A helical minibinder against a bacterial DUF503 domain-containing protein

The surface we are covering lies where a helix of the target runs beside a beta strand. Our target is a bacterial DUF503 domain-containing protein, and this face offers a hydrophobic strip bordered by glutamates and exposed backbone. A 94-residue minibinder lays two helices across it. Every structure and outcome here is a computed prediction, and none comes from an assay.

Target sequence: MQVVACRITLHLADNHTLKGKRQVVQALTARLRNRFNVSVAEVDSHDLWQTATLGLAVVAPDGAQAQRTIEQVVHFIEDSVRGEGEVVDFQTEYMPGVL

Starting binder: SEREEEIRKAIELLEELDRKLKEIHKKVREGFHAIIDVYKELEKKYKDKDKELYEIAKEGRQEVVDAASDANPGILRKIIRVQYRIHQLKELLA

Structure prediction before any mutation:
């Protein structure tokens, strides 16, 4: 069993309100939960209108499968925000076996 | 051991590659934004003044947006894979 935490930072260049950012983040996180076996939440930058920082956790049978899921997740995020935003930072941590 | 030292050196080089790929990703994004901004200014300037030039600028901007959509996920995929390889090597030291 492999668990991977991902920190994903988005810049939403065309967003000018906190309400607009929350709508984008809520829609994106709902779609991520529906499409992938992941847990996801906004974990930082809550007071910024044009920055969203998502925390996401993947569980998989092994690291190779976790990595493939992460690629699909990041691609989906890029497609979902295309033209209105972009991924500006991405960091993973592969968790050691704790169970 | 010599094997463990070689693995640690490989991890160090991959961590440097991760940082360099992130810098490349940033510079590529900045390049696409600069070109997009040029087209946006043409659109703004000619929207009610020259329909043909406005439409050419709009199409040009969309082409750059599409190019960024092709390029940026590719760079991110390489970053993801480098971070996975770092993990694989670290497991050999555990």
């Amino acid at each position: 069993m492999q668990v991977v935490a991902c920190r994903i930072t988005l810049h939403l260049a065309d967003n000018h309100t906190l309400k607009g950012k929350r709508q984008v983040v809520q829609a994106l996180t709902a779609r991520l939960r529906n499409r992938f076996n992941v847990s996801v939440a906004e974990v930082d930058s809550h007071d910024l209108w044009q920055t969203a920082t998502l925390g996401l956790a993947v569980v998989a049978p092994d690291g190779a499968q976790a990595q493939r899921t992460i690629e699909q997740v990041v691609h989906f995020i890029e497609d979902s925000v295309r033209g209105e935003g972009e991924v500006v930072d991405f960091q993973t941590e592969y968790m050691p076996g704790v169970l | 051991s010599e094997r463990e030292e070689e693995i640690r050196k490989a991890i160090e080089l991959l961590e440097e590659l991760d940082r360099k790929l992130k810098e490349i990703h940033k510079k590529v994004r900045e390049g696409f934004h600069a070109i997009i901004d040029v087209y946006k200014e043409l659109e703004k300037k000619y929207k009610d003044k020259d329909k043909e030039l406005y439409e050419i600028a709009k199409e040009g901007r969309q082409e750059v947006v599409d190019a960024a959509s092709d390029a940026n996920p590719g760079i991110l995929r390489k970053i993801i894979r480098v971070q996975y390889r770092i993990h694989q090597l670290k497991e050999l030291l555990a």

At the outset, the binder's first helix reaches the strand through K22, R29 and H33. Its second helix sets L76 and I80 against the strip, around target V74, with Q83, Y84 and H87 farther along. In each round, a script makes swaps in the working design, the best so far, and we compare the two. Residues are the binder's unless I assign them to the target.

Round 1. H25->Y/R29->W/S69->Y leaves predicted binding about level. Y25 turns a glancing contact into packing on target V87 and V88, plus a backbone hydrogen bond. Y69 trades a hydrogen bond to target R82 for packing and bonds to nearby backbone. But W29 gives up the salt bridge to target E86, so gains and losses may cancel. We keep the starting design.

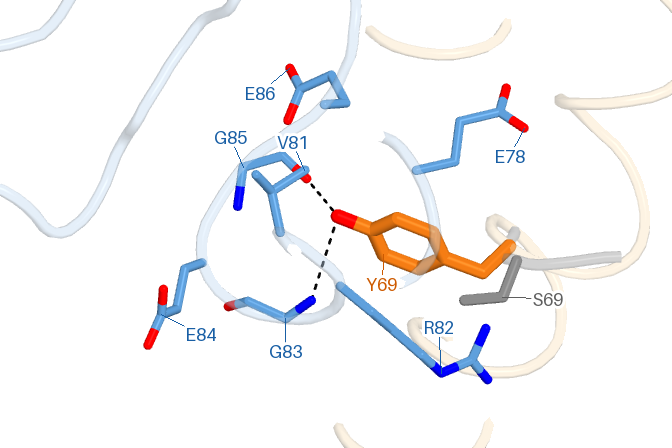
S69->Y near target R82, G83 and G85, with the old side chain gray, the new one orange and target residues blue. The close-ups each come from a single predicted structure, whose polar contacts are dashed; the text goes by what most predictions agree on, which may be fewer bonds.

Round 2. L76->M/I80->V gives a predicted loss. Both sit on the hydrophobic strip. M76 exchanges target E78 for F90, while the shorter V80 no longer reaches target I70 or V74. Thinner packing is a plausible cause.

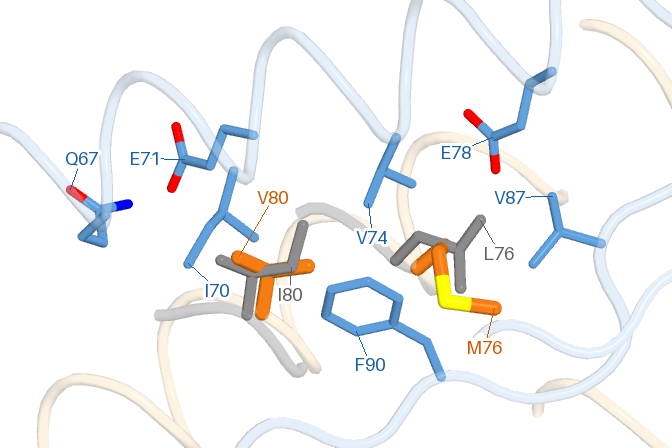
L76->M and I80->V beside target I70, E71, V74, V87 and F90.

Round 3. With H33->R/K40->E, the prediction hardly moves. R33 replaces a hydrogen bond and packing on target E86 with a salt bridge, and E40 loses a faint contact with target D14. The new charge pair brings no net benefit in this combination, and we leave it behind.

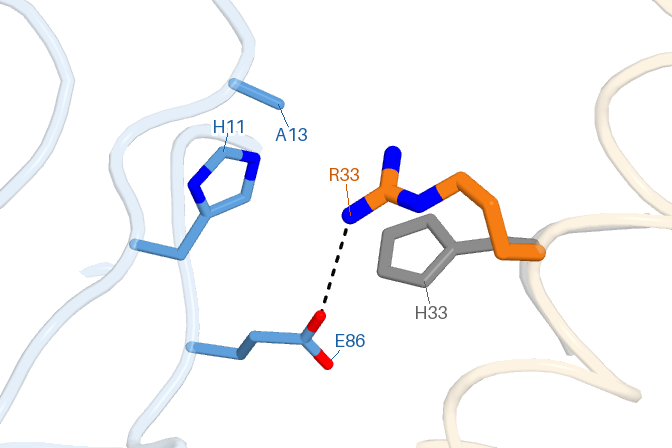
H33->R with target H11, A13 and E86.

Round 4. R29->P/D66->P makes the binder far less likely to bind, by the model. P29 still touches target E86 but loses the salt bridge and the packing on target V88. Position 66 has no stable contact either way. Proline lacks the backbone hydrogen a helix needs, so one in each helix probably distorts the scaffold.

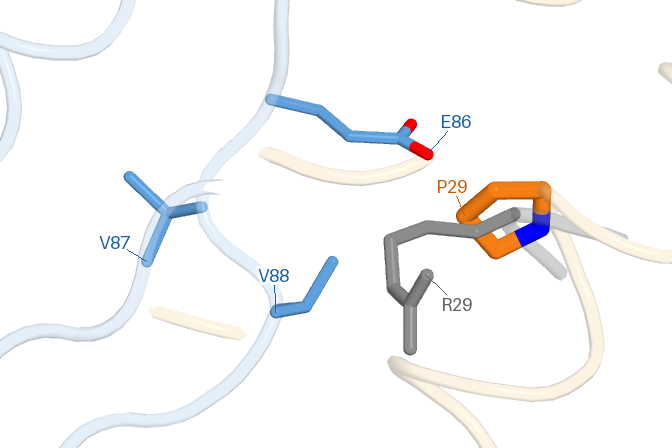
R29->P opposite target E86, V87 and V88.

Round 5. For Q62->D/D66->I/Q83->L, we get a predicted loss. Positions 62 and 66, on the second helix, stay clear of the target. Q83 hydrogen bonds to the backbone of target F90 and T92 and to the T92 side chain. Leucine can pack there but cannot make those bonds, which likely matters at an exposed strand edge.

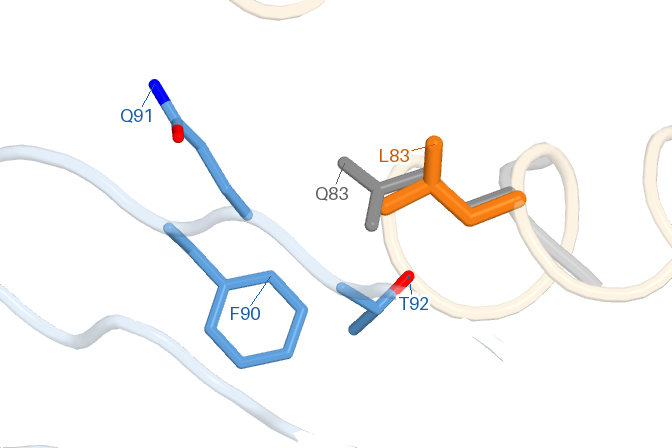
Q83->L against target F90, Q91 and T92.

Round 6. H33->N/E63->I/K90->R brings a predicted gain. N33 keeps the hydrogen bond to target E86 without histidine's packing, and positions 63 and 90 remain off the interface. Elsewhere, K40 gains a salt bridge to target D14, while S69 loses its bond to target R82. These contacts don't single out a cause. All three swaps enter the working design.

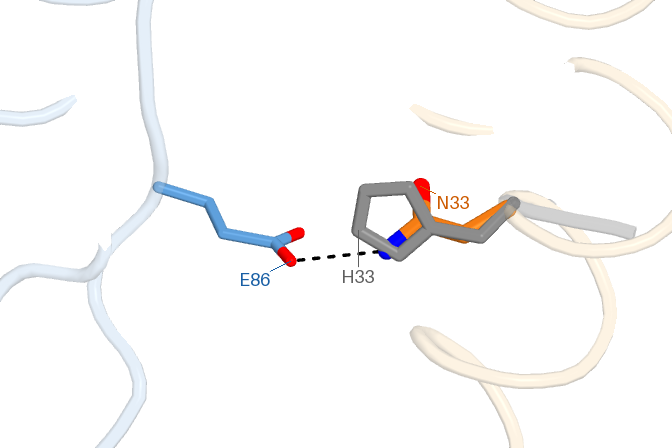
H33->N next to target E86.

Round 7. After R77->E/E91->Y, binding is less likely, by the model. In the working design, R77 forms a salt bridge with target E71. Glutamate puts a negative charge beside that same acid, so repulsion is the natural reading. Y91 merely loses a marginal contact with target Q2.

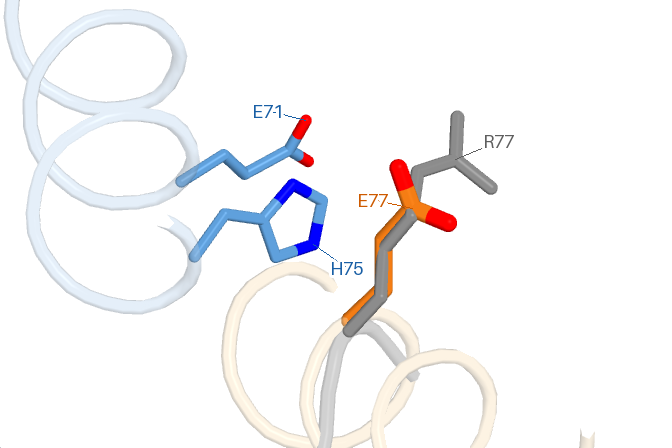
R77->E near target E71 and H75.

Round 8. L76->N/R81->Y/Y84->F produces a large predicted loss. The model cannot place this binder confidently, so we can reason only from the old contacts. Asparagine puts a polar group where L76 met the hydrophobic strip, and phenylalanine lacks the hydroxyl that Y84 offered to the backbone of target A64. Either could hurt, while R81 only grazed the target.

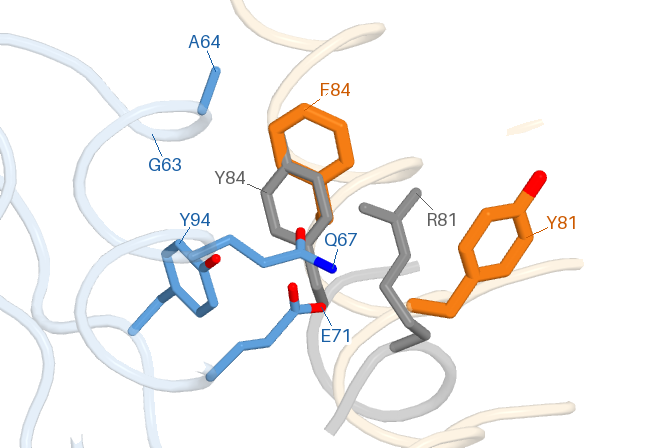
R81->Y and Y84->F with target G63, A64, Q67, E71 and Y94.

Round 9. N33->H/I79->L comes out as a predicted loss. The restored histidine still bonds to target E86, but the bridge from K40 to target D14 disappears. L79 loses isoleucine's light touch on target F90. Together with round 6, this hints at a preference for asparagine at 33, though neither round isolates it.

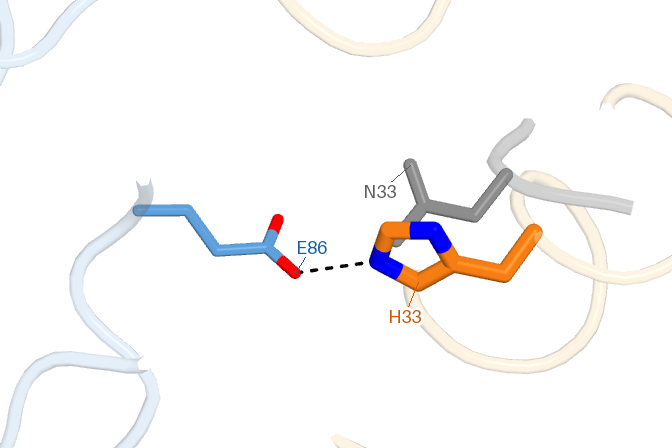
N33->H beside target E86.

Round 10. K22->R/R29->F/L76->F leaves the binder less likely to bind, by the model. R22 trades hydrogen bonds with target F90 and Q91 for a salt bridge to target D89. F76 spreads along the strand but leaves target E78. F29 abandons target E86, and N33 loses its bond there too. Leaving that acid without these partners may outweigh the added packing.

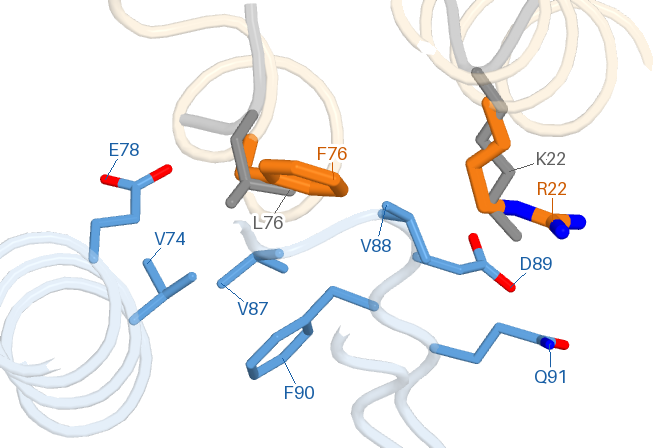
K22->R and L76->F among target V74, E78, V87, D89, F90 and Q91.

Round 11. The predicted loss from K22->Y/N72->Y is large. Y22 preserves lysine's hydrogen bonds and adds packing on target D89, while Y72 rests on target E78, which asparagine only brushed. However, L76 and Q83 both come away from target F90. The two rings may shift how the helices sit, though the contacts hardly explain so big a drop.

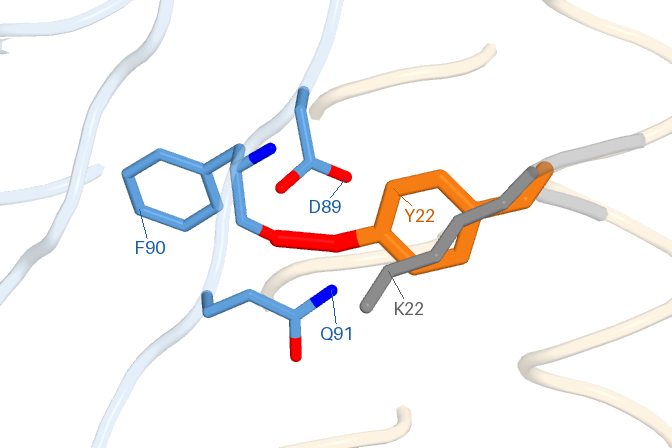
K22->Y by target D89, F90 and Q91.

Round 12. L76->F/I80->V is a predicted loss. F76 again reaches target V88 and D89 at the expense of E78, and V80 again falls short of target V74. Q83 also stops packing on target F90. Apparently a larger side chain at one position doesn't compensate for a smaller one a turn away.

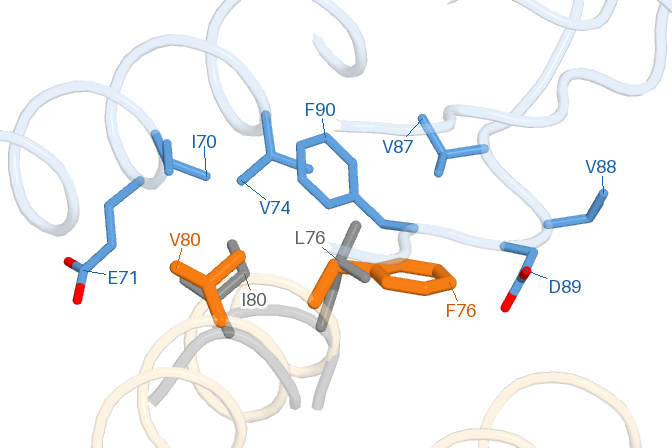
L76->F and I80->V facing target I70, V74, V87, V88, D89 and F90.

Round 13. By the model, I79->V/E91->R makes binding less likely. Valine skims target F90 just as isoleucine did, and R91 loses glutamate's faint contact with target Q2. L76 also slips off target E78, but such small changes offer no clear explanation.

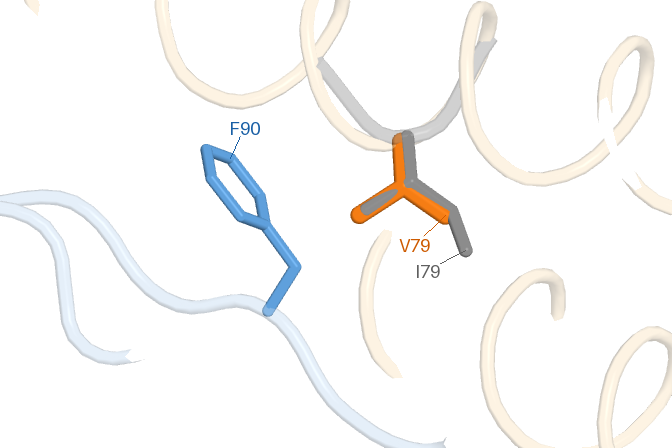
I79->V near target F90.

Round 14. K22->E/H25->T/H87->N leads to a large predicted loss. With no reliable placement, we have no new contacts to read. K22 had bonded to target F90 and Q91, H25 had grazed target V87, and H87 had engaged target Q2 and Y94. Glutamate cannot donate lysine's hydrogen bonds, and asparagine lacks histidine's ring, so both helices may lose support.

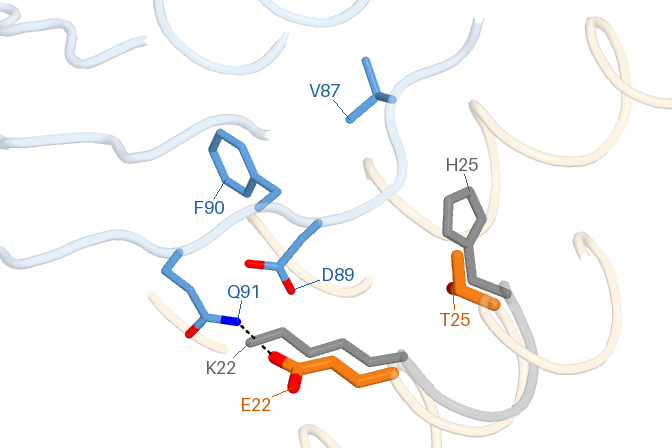
K22->E and H25->T with target V87, D89, F90 and Q91.

Round 15. P73->Y/R77->K produces a large predicted gain. Proline packed on target E78, whereas Y73 lies against target V74 and H75 and hydrogen bonds to the backbone of target E71. K77 still packs on that glutamate, without the salt bridge. V65 and D66 now engage target R82, though L76 leaves target F90. The tyrosine's fit and the removal of a helical proline are plausible causes, but we can't separate them from the lysine. We carry both swaps forward.

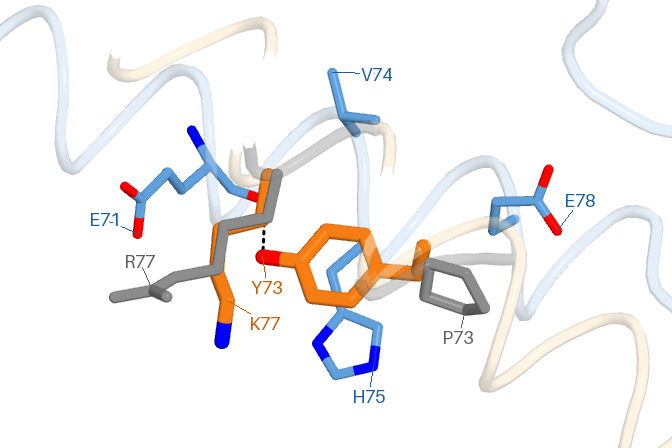
P73->Y and R77->K along target E71, V74, H75 and E78.

Round 16. N72->L/L76->M makes binding much less likely, by the model. Position 72 stays at the margin near target E78. M76 picks up target F90 but loses E78 and V87, and Y73 moves from target V74 toward E78. Methionine may unsettle the packing that these neighbors share.

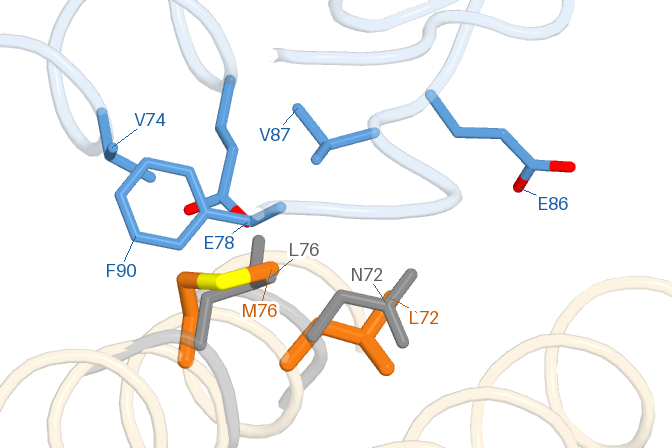
N72->L and L76->M around target V74, E78, E86, V87 and F90.

Our best design is the one from round 15, carrying H33->N/E63->I/P73->Y/R77->K/K90->R. Its interface is modelled with confidence, and it represents a large predicted gain over the start.

Final binder: SEREEEIRKAIELLEELDRKLKEIHKKVREGFNAIIDVYKELEKKYKDKDKELYEIAKEGRQIVVDAASDANYGILKKIIRVQYRIHQLRELLA

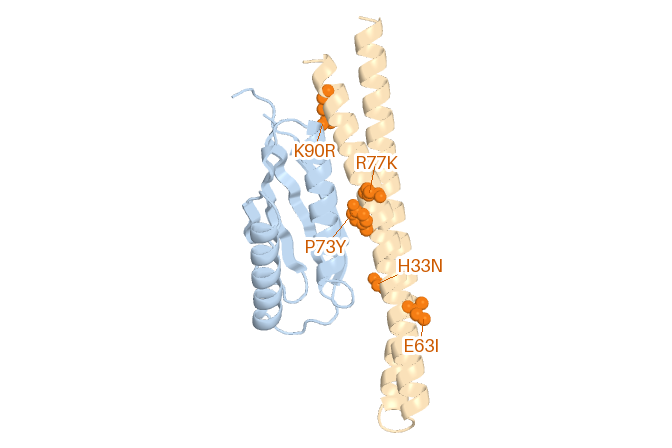
The final complex, with the target pale blue, the binder pale orange and side chains that differ from the start as orange spheres.

So what does this target want? Because the swaps always come in groups, each preference is an inference. On the hydrophobic strip, the predictions favor branched aliphatic side chains, L76 and I80, with the aromatic Y73 against target V74 and H75. Every round that changes 76 or 80 ends in a predicted loss.

Along the strand, they favor hydrogen-bond donors: K22 and Q83 near target Q91 and T92, and N33 at target E86. R29 also pairs with that glutamate, although tryptophan is tolerated in one combination. At the far end, they favor keeping the polar rings of Y84 and H87, which both pack on target Y94.

Around the rim, the favored design matches charges, with K77 and R81 by target E71, K40 by target D14, and D66 and D70 by target R82. The predictions argue against an acid facing target E71, new prolines in the helices, a purely hydrophobic side chain at 83, and bulk added just to touch more of the target.